User: The target is a HEAT repeat domain-containing protein from Nostoc sp.

Target sequence: WQAASSLGEIGTGNEIAIAALVQLLQSTTGDDSTCWQAASSLGEIGTGNEIAIAALVQLLQSTTGDDSTCWQAASSLGEIGTGNEIAIAALVQLLQSTTGDGYTRWQAASSLGEIIQDNQHRFEVIKALSGYWRLDDEYYDLAWKCAQNMPYSDFYQAWHQHNIATRTMRSLKKILFTRII

Starting minibinder sequence: QEELEDLKEFLKEMIDFLLEDAKDFPSEENQKELTESLLKLEKIIDKGEDPDELWDAGKEVYQKYKEIKEEDQ

Modelled complex:
Amino acid sequence: WQAASSLGEIGTGNEIAIAALVQLLQSTTGDDSTCWQAASSLGEIGTGNEIAIAALVQLLQSTTGDDSTCWQAASSLGEIGTGNEIAIAALVQLLQSTTGDGYTRWQAASSLGEIIQDNQHRFEVIKALSGYWRLDDEYYDLAWKCAQNMPYSDFYQAWHQHNIATRTMRSLKKILFTRII
Amino acid sequence: QEELEDLKEFLKEMIDFLLEDAKDFPSEENQKELTESLLKLEKIIDKGEDPDELWDAGKEVYQKYKEIKEEDQ
Repeated sequence: WQAASSLGEIGTGNEIAIAALVQLLQSTTGDDSTCWQAASSLGEIGTGNEIAIAALVQLLQSTTGDDSTCWQAASSLGEIGTGNEIAIAALVQLLQSTTGDGYTRWQAASSLGEIIQDNQHRFEVIKALSGYWRLDDEYYDLAWKCAQNMPYSDFYQAWHQHNIATRTMRSLKKILFTRII
Repeated sequence: QEELEDLKEFLKEMIDFLLEDAKDFPSEENQKELTESLLKLEKIIDKGEDPDELWDAGKEVYQKYKEIKEEDQ
């Protein structure tokens, strides 16, 4: 805290508290109500803080965390991770997860809507949604929030990167259906 | 031509989803307003030849859905 303490830490006001919360997360495994509370507190005070964001991402990526802690980490990244590449990548990966709680994936979609800022991120989000599409109001909200700032050609490109196999299967089904009948 | 057909399919799937979601709206007037807008969009999609026009129409209707849903809450 000595060298960085001076004007930078005084200016942010919360860096000591953030460091303490991160240390608490690192010393406690995911199913603890303490982890849930620390993740929640980082969401309240950690806006734009790279250390807080990295700690929440690590918590998201734990396969041993309970679903409420993962949900809270995803929610907190929505509060503090605006424009942050690591936060966005982690939430996109969570959207694509087949092993997670559907409720946590829903929260990841909501949080992505809060933190994406540029067309590159919109492209990656649309690409992710196309691969694991759910008929869900948060997924439609996220898709159309991205779409409001995209020409159709960009949306089509992102949306259809995963659909080569789907189009092939659709064509094969038509051929097989004709043969069977 | 595949881009146009895929766009029409995407928008029709959205319309079907939003029509189902509208059934849960508390306001019967808002439910009717949204349903009419979605059915109008469906007719536009069936006749549409220009992907950019269809895309803009879809954006407009989705924005209307969001505004109506917000009023109901």

Expert: All structures and effects discussed here are computed, not measured by experiment.

User: Is predicted binding gained or reduced with Trp55→Leu in the binder?

Expert: Reduced. Trp55, in helix 3, lies against the target's Trp144, Ala147, Tyr152 and Phe155 and hydrogen-bonds to its Met150 backbone. With leucine, no reliable complex emerges, perhaps because it is too small to fill this site and cannot donate that bond. The starting design remains the reference, the best so far.

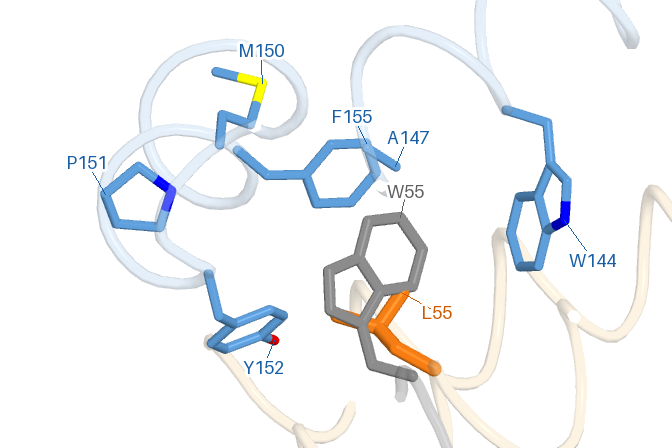
Trp55→Leu near the target's Trp144, Met150, Tyr152 and Phe155, with the old side chain gray, the new one orange and target residues blue. These views use one predicted model apiece and draw its polar contacts as dashes; the text goes by what most predictions agree on, which may be fewer bonds.

User: Is Phe17→Trp + Tyr62→Gln likely to be harmful to binding?

Expert: Yes, likely harmful, and the mutant is dropped. Phe17, in helix 1, covers the target's Leu135, Asp136, Asp137 and Tyr140. Tyr62, in helix 3, rests on target Tyr140 and Trp144 and hydrogen-bonds to Asp141. The mutant's placement is uncertain, and either the added bulk at 17 or the lost ring at 62 could be responsible.

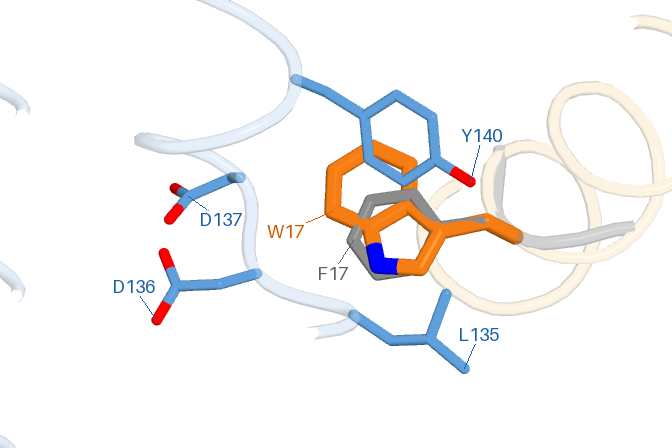
Phe17→Trp laid onto the reference pose, beside target Leu135, Asp136, Asp137 and Tyr140.

User: Is binding preserved in the Glu3→Arg + Phe17→Met mutant?

Expert: Yes, it is predicted to be essentially preserved. Arg3, in helix 1, keeps the glutamate's contacts with target Tyr152 and Tyr156 despite the reversed charge. Met17 still touches target Asp136 and Tyr140 but lets go of Leu135 and Asp137. Both positions seem to allow some variety, but the reference stays.

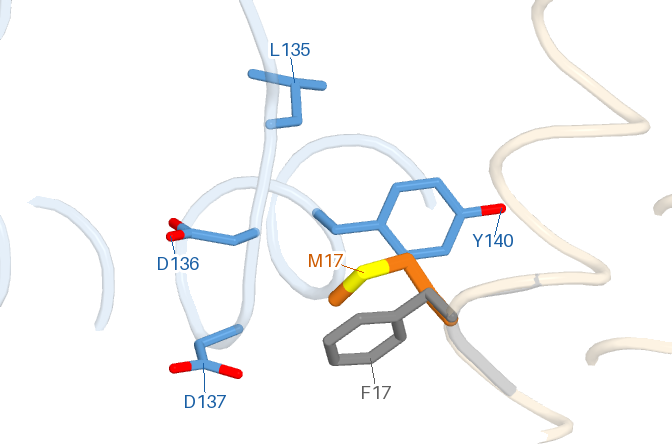
Phe17→Met near target Leu135, Asp136, Asp137 and Tyr140, with the old binder laid onto the new pose.

User: How does Met14→Phe + Trp55→Tyr change binding?

Expert: It boosts predicted binding, and this mutant becomes the reference. Phe14, in helix 1, meets target Tyr140 and Trp144 as methionine did, now offering a ring to these aromatics. Tyr55 gives up target Trp144, adds Pro151 and hydrogen-bonds to the backbone of Ala147 as well as Met150. Unlike leucine, it retains a ring and a donor, though the credit cannot be divided between the edits.

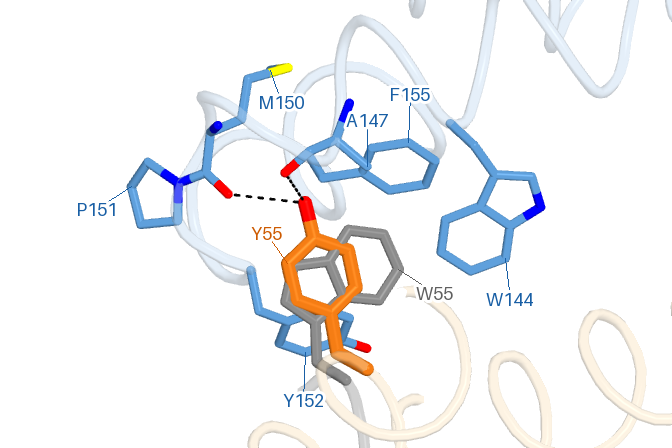
Trp55→Tyr among target Trp144, Ala147, Met150, Pro151, Tyr152 and Phe155.

User: Relative to the reference, would Phe17→Arg be expected to raise or lower binding?

Expert: Lower it sharply, most likely, so Phe17 stays. Arginine might look suited to the target's Asp136 and Asp137, yet the mutant finds no convincing binding position. Covering that loop and target Tyr140 with an uncharged side chain may matter more than pairing charges.

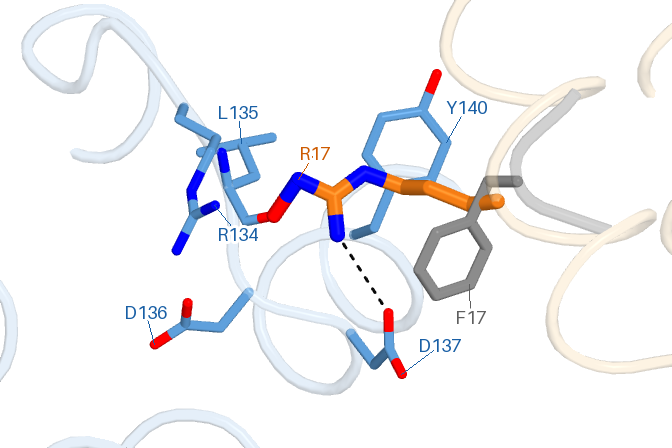
Phe17→Arg near target Arg134, Leu135, Asp136, Asp137 and Tyr140.

User: Is binding gained or reduced with Leu7→Ile?

Expert: Gained, by prediction, and the edit is kept. Both side chains sit in helix 1 against target Tyr152. Nearby, binder Asp52 now touches Tyr152, while binder Asp6 engages target Tyr156 and loses its salt bridge to Arg167. Branching closer to the backbone may subtly adjust the fit.

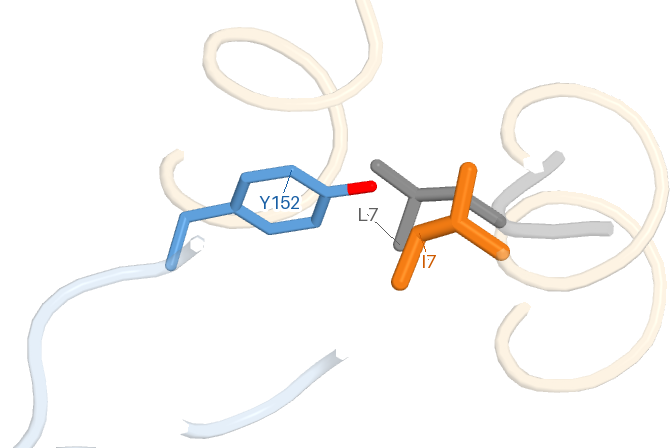
Leu7→Ile beside target Tyr152.

User: Is Lys59→Ile likely to be harmful?

Expert: No, likely beneficial, and it joins the reference. Lys59, in helix 3, lies along target Trp144 and Ala147 and hydrogen-bonds to the Ala147 backbone. Isoleucine forfeits that bond and nestles against target Trp144 and Gln148. A compact hydrophobe plausibly suits the tryptophan's surface better than a flexible, charged chain.

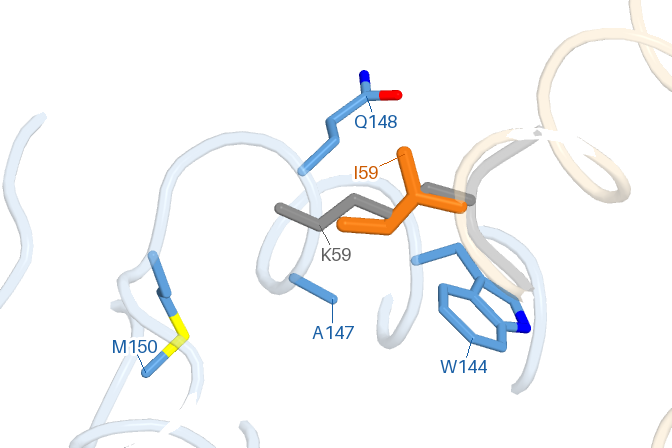
Lys59→Ile near target Trp144, Ala147, Gln148 and Met150.

User: Is binding preserved with Glu3→Ala + Phe14→Met + Phe17→Val + Gly58→Pro?

Expert: No, it is predicted to be greatly reduced, with no dependable pose, and the edits are discarded. They shorten the side chain touching target Tyr152 and Tyr156 and remove the rings flanking target Tyr140. Binder Gly58 only grazes target Trp144, but proline there could kink helix 3. No single edit can be blamed.

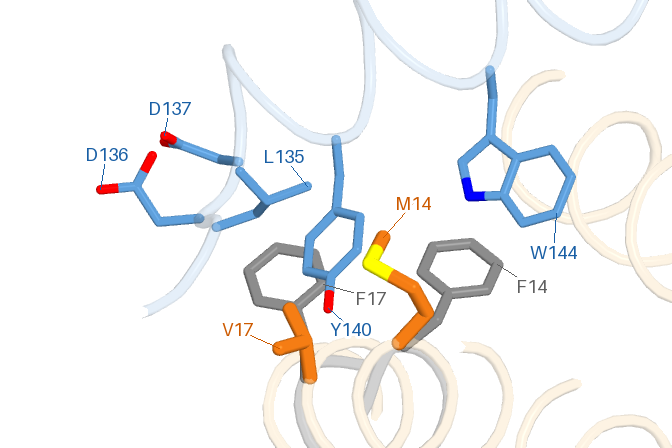
Phe17→Val + Phe14→Met laid onto the reference pose, near target Asp136, Asp137, Tyr140 and Trp144.

User: What does Gln63→Arg do to binding?

Expert: It severely erodes predicted binding, so Gln63 stays. This helix 3 glutamine hydrogen-bonds to target Gln148, which arginine merely brushes. The longer, charged chain may fit poorly, but the mutant also gains contacts elsewhere, and the contacts don't explain so large a drop.

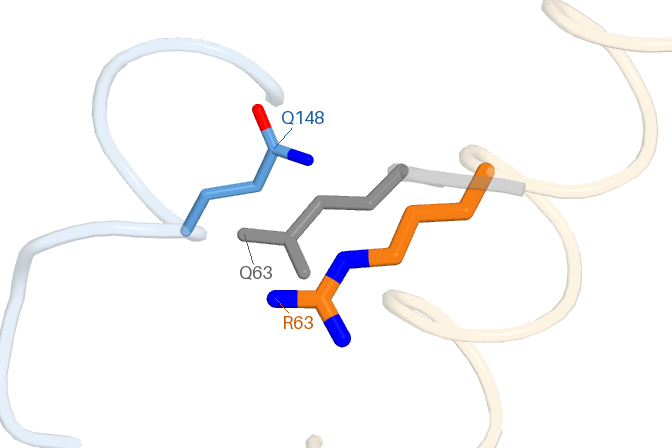
Gln63→Arg beside target Gln148.

User: Would Glu2→Trp + Glu3→Asp + Phe10→Asn + Phe17→Leu be expected to raise or lower binding?

Expert: Lower it greatly, most likely, leaving the reference as it is. The mutant has no trustworthy placement. In the reference, Glu2 forms a salt bridge with target Arg167, and Phe10, in helix 1, sits among target Tyr140, Trp144, Phe155 and Trp159. A small polar asparagine seems ill suited to that aromatic cluster, although the shorter residues at 3 and 17 could also contribute.

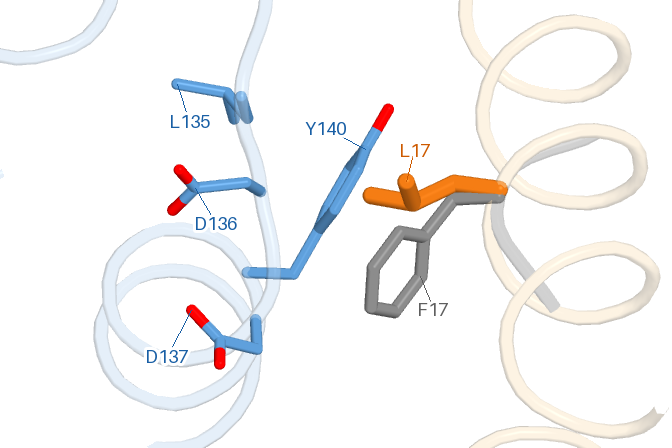
Phe17→Leu laid onto the reference pose, beside target Leu135, Asp136, Asp137 and Tyr140.

User: Is binding gained or reduced with Tyr65→Lys?

Expert: Greatly reduced in the prediction, and the edit is dropped. Tyr65, in helix 3, has no lasting contact with the target, and lysine only skims target Asp141. Yet binder Ile7 loses target Tyr152, and binder Glu13 and Phe14 lose their backbone hydrogen bonds to target Tyr140. Tyr65 may help hold the binder's helices in position.

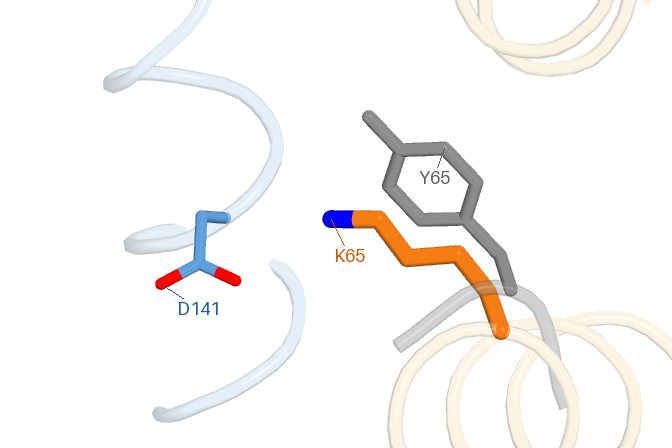
Tyr65→Lys near target Asp141.

User: Is Phe10→His + Ile59→Met likely to be harmful?

Expert: Yes, likely very harmful, and neither edit is kept. Both reference residues press on target Trp144, and the mutant yields no credible complex. Histidine brings polarity into the aromatic cluster, and methionine is floppier than isoleucine. As with asparagine, a polar residue at 10 is suspect, but its effect is not isolated.

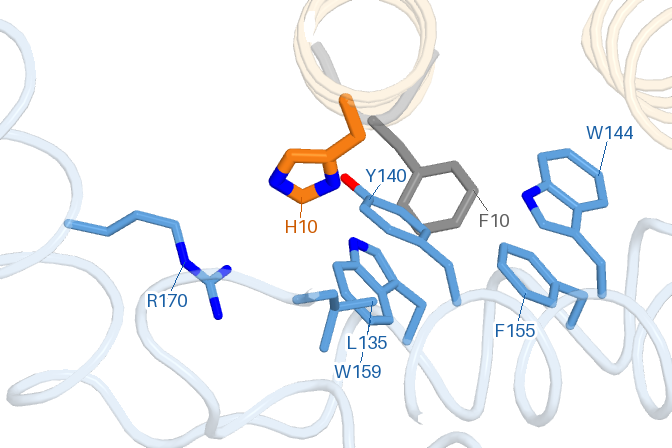
Phe10→His laid onto the reference pose, among target Tyr140, Trp144, Phe155 and Trp159.

User: Is binding preserved with Glu3→Met + Asp6→Glu + Glu13→Asp + Phe17→Tyr?

Expert: Preserved and improved, according to the prediction, making this the reference. Along helix 1, Met3 lies on target Tyr152 and Tyr156 and adds Ser153. The longer Glu6 trades a hydrogen bond with target Tyr156 for bonds to Trp159 and His160. Asp13 forms a salt bridge with target Lys174, while the backbone bond from position 13 to Tyr140 disappears. Tyr17 still covers target Asp136 and Tyr140 and now hydrogen-bonds to the Asp137 backbone. Any of these could contribute to the gain.

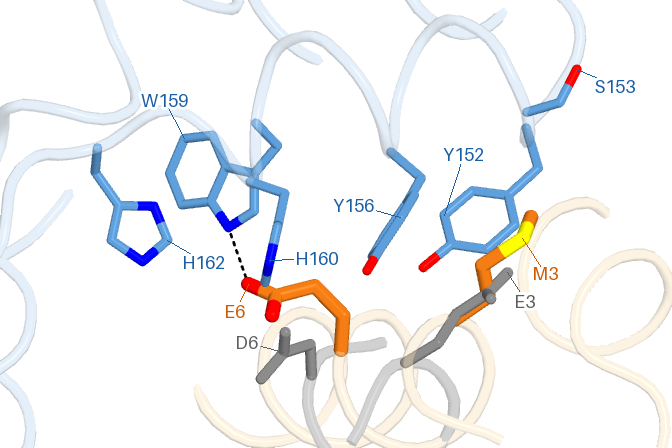
Asp6→Glu + Glu3→Met near target Tyr152, Ser153, Tyr156, Trp159 and His160.

User: How does Tyr17→His + Tyr65→Asp + Lys66→Phe + Lys69→Arg change binding?

Expert: It heavily erodes predicted binding and is set aside, with no well-defined pose. Histidine may not reach the target's Asp137 backbone as Tyr17 does. The edited helix 3 positions have little or no target contact in the reference, but replacing Tyr65 with a charged residue echoes the lysine mutant and could unsettle the binder itself. The causes cannot be separated.

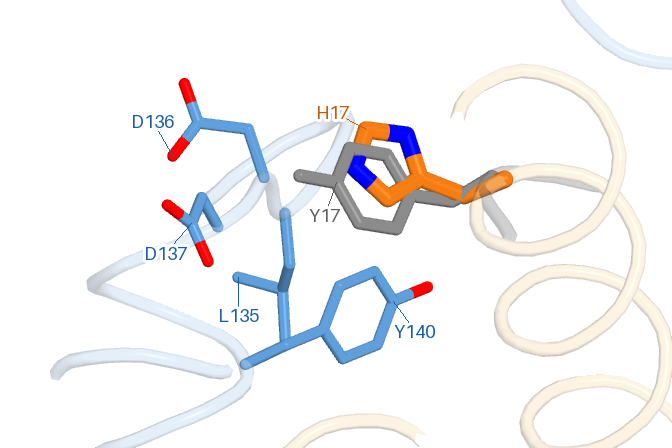
Tyr17→His laid onto the reference pose, beside target Leu135, Asp136, Asp137 and Tyr140.

User: Would Asp16→Glu + Tyr62→Trp be expected to raise or lower binding?

Expert: Neither; it would likely leave binding about the same, so the reference stands. Glu16, in helix 1, gains only a glancing contact with target Lys173. Trp62 keeps tyrosine's hydrogen bond to target Asp141 and its packing against Trp144 and Gln148, and also reaches Lys145. Either ring appears to serve here.

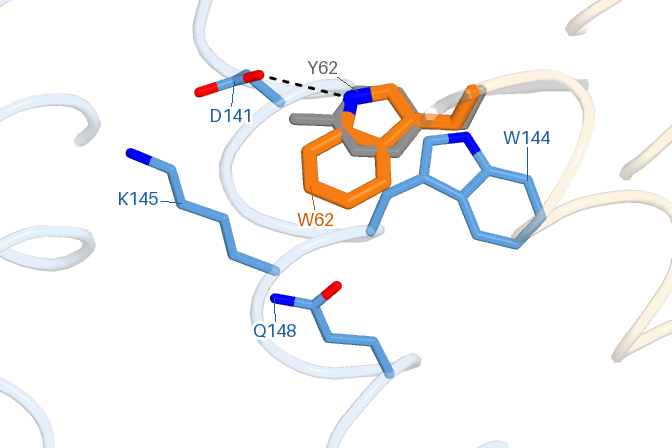
Tyr62→Trp among target Asp141, Trp144, Lys145 and Gln148.

User: Which design is best overall?

Expert: The current reference, which carries Glu3→Met + Asp6→Glu + Leu7→Ile + Glu13→Asp + Met14→Phe + Phe17→Tyr + Trp55→Tyr + Lys59→Ile. It is predicted to bind far better than the start, with a confidently modelled interface.

Its sequence is: QEMLEEIKEFLKDFIDYLLEDAKDFPSEENQKELTESLLKLEKIIDKGEDPDELYDAGIEVYQKYKEIKEEDQ

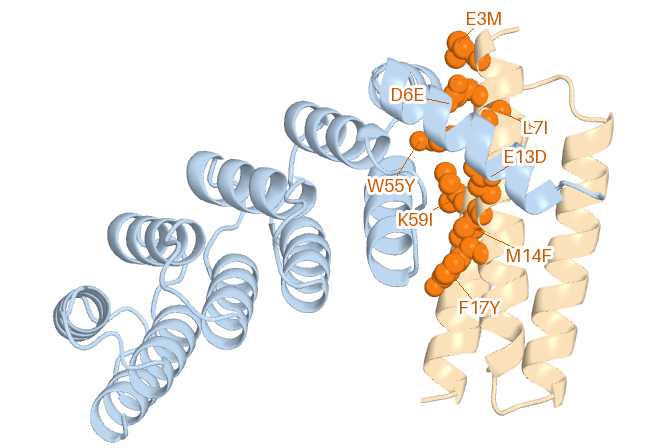
The final complex, with the target pale blue, the binder pale orange and side chains that differ from the start as orange spheres.

User: What does this target want from a binder?

Expert: The predictions favor covering its aromatic surface with hydrophobic side chains from helices 1 and 3. Binder Phe10 and Phe14 meet target Tyr140 and Trp144, Ile59 adds to the cover on Trp144, and Met3 and Ile7 lie against Tyr152.

Around that core, they favor rings that can donate hydrogen bonds: Tyr55 to the target's Ala147 and Met150 backbone, Tyr17 to its Asp137 backbone, and tyrosine or tryptophan at 62 to its Asp141. At the edge, the binder's acidic Glu6 pairs with target Trp159 and His160, and its Asp13 with Lys174, though these and several other edits are only assessed in combination.

The predictions argue against leucine at binder position 55, arginine at 17 or 63, and lysine in place of Tyr65, even though that tyrosine lies outside the contact surface. Less certainly, they also disfavor polar residues at 10 and proline within helix 3.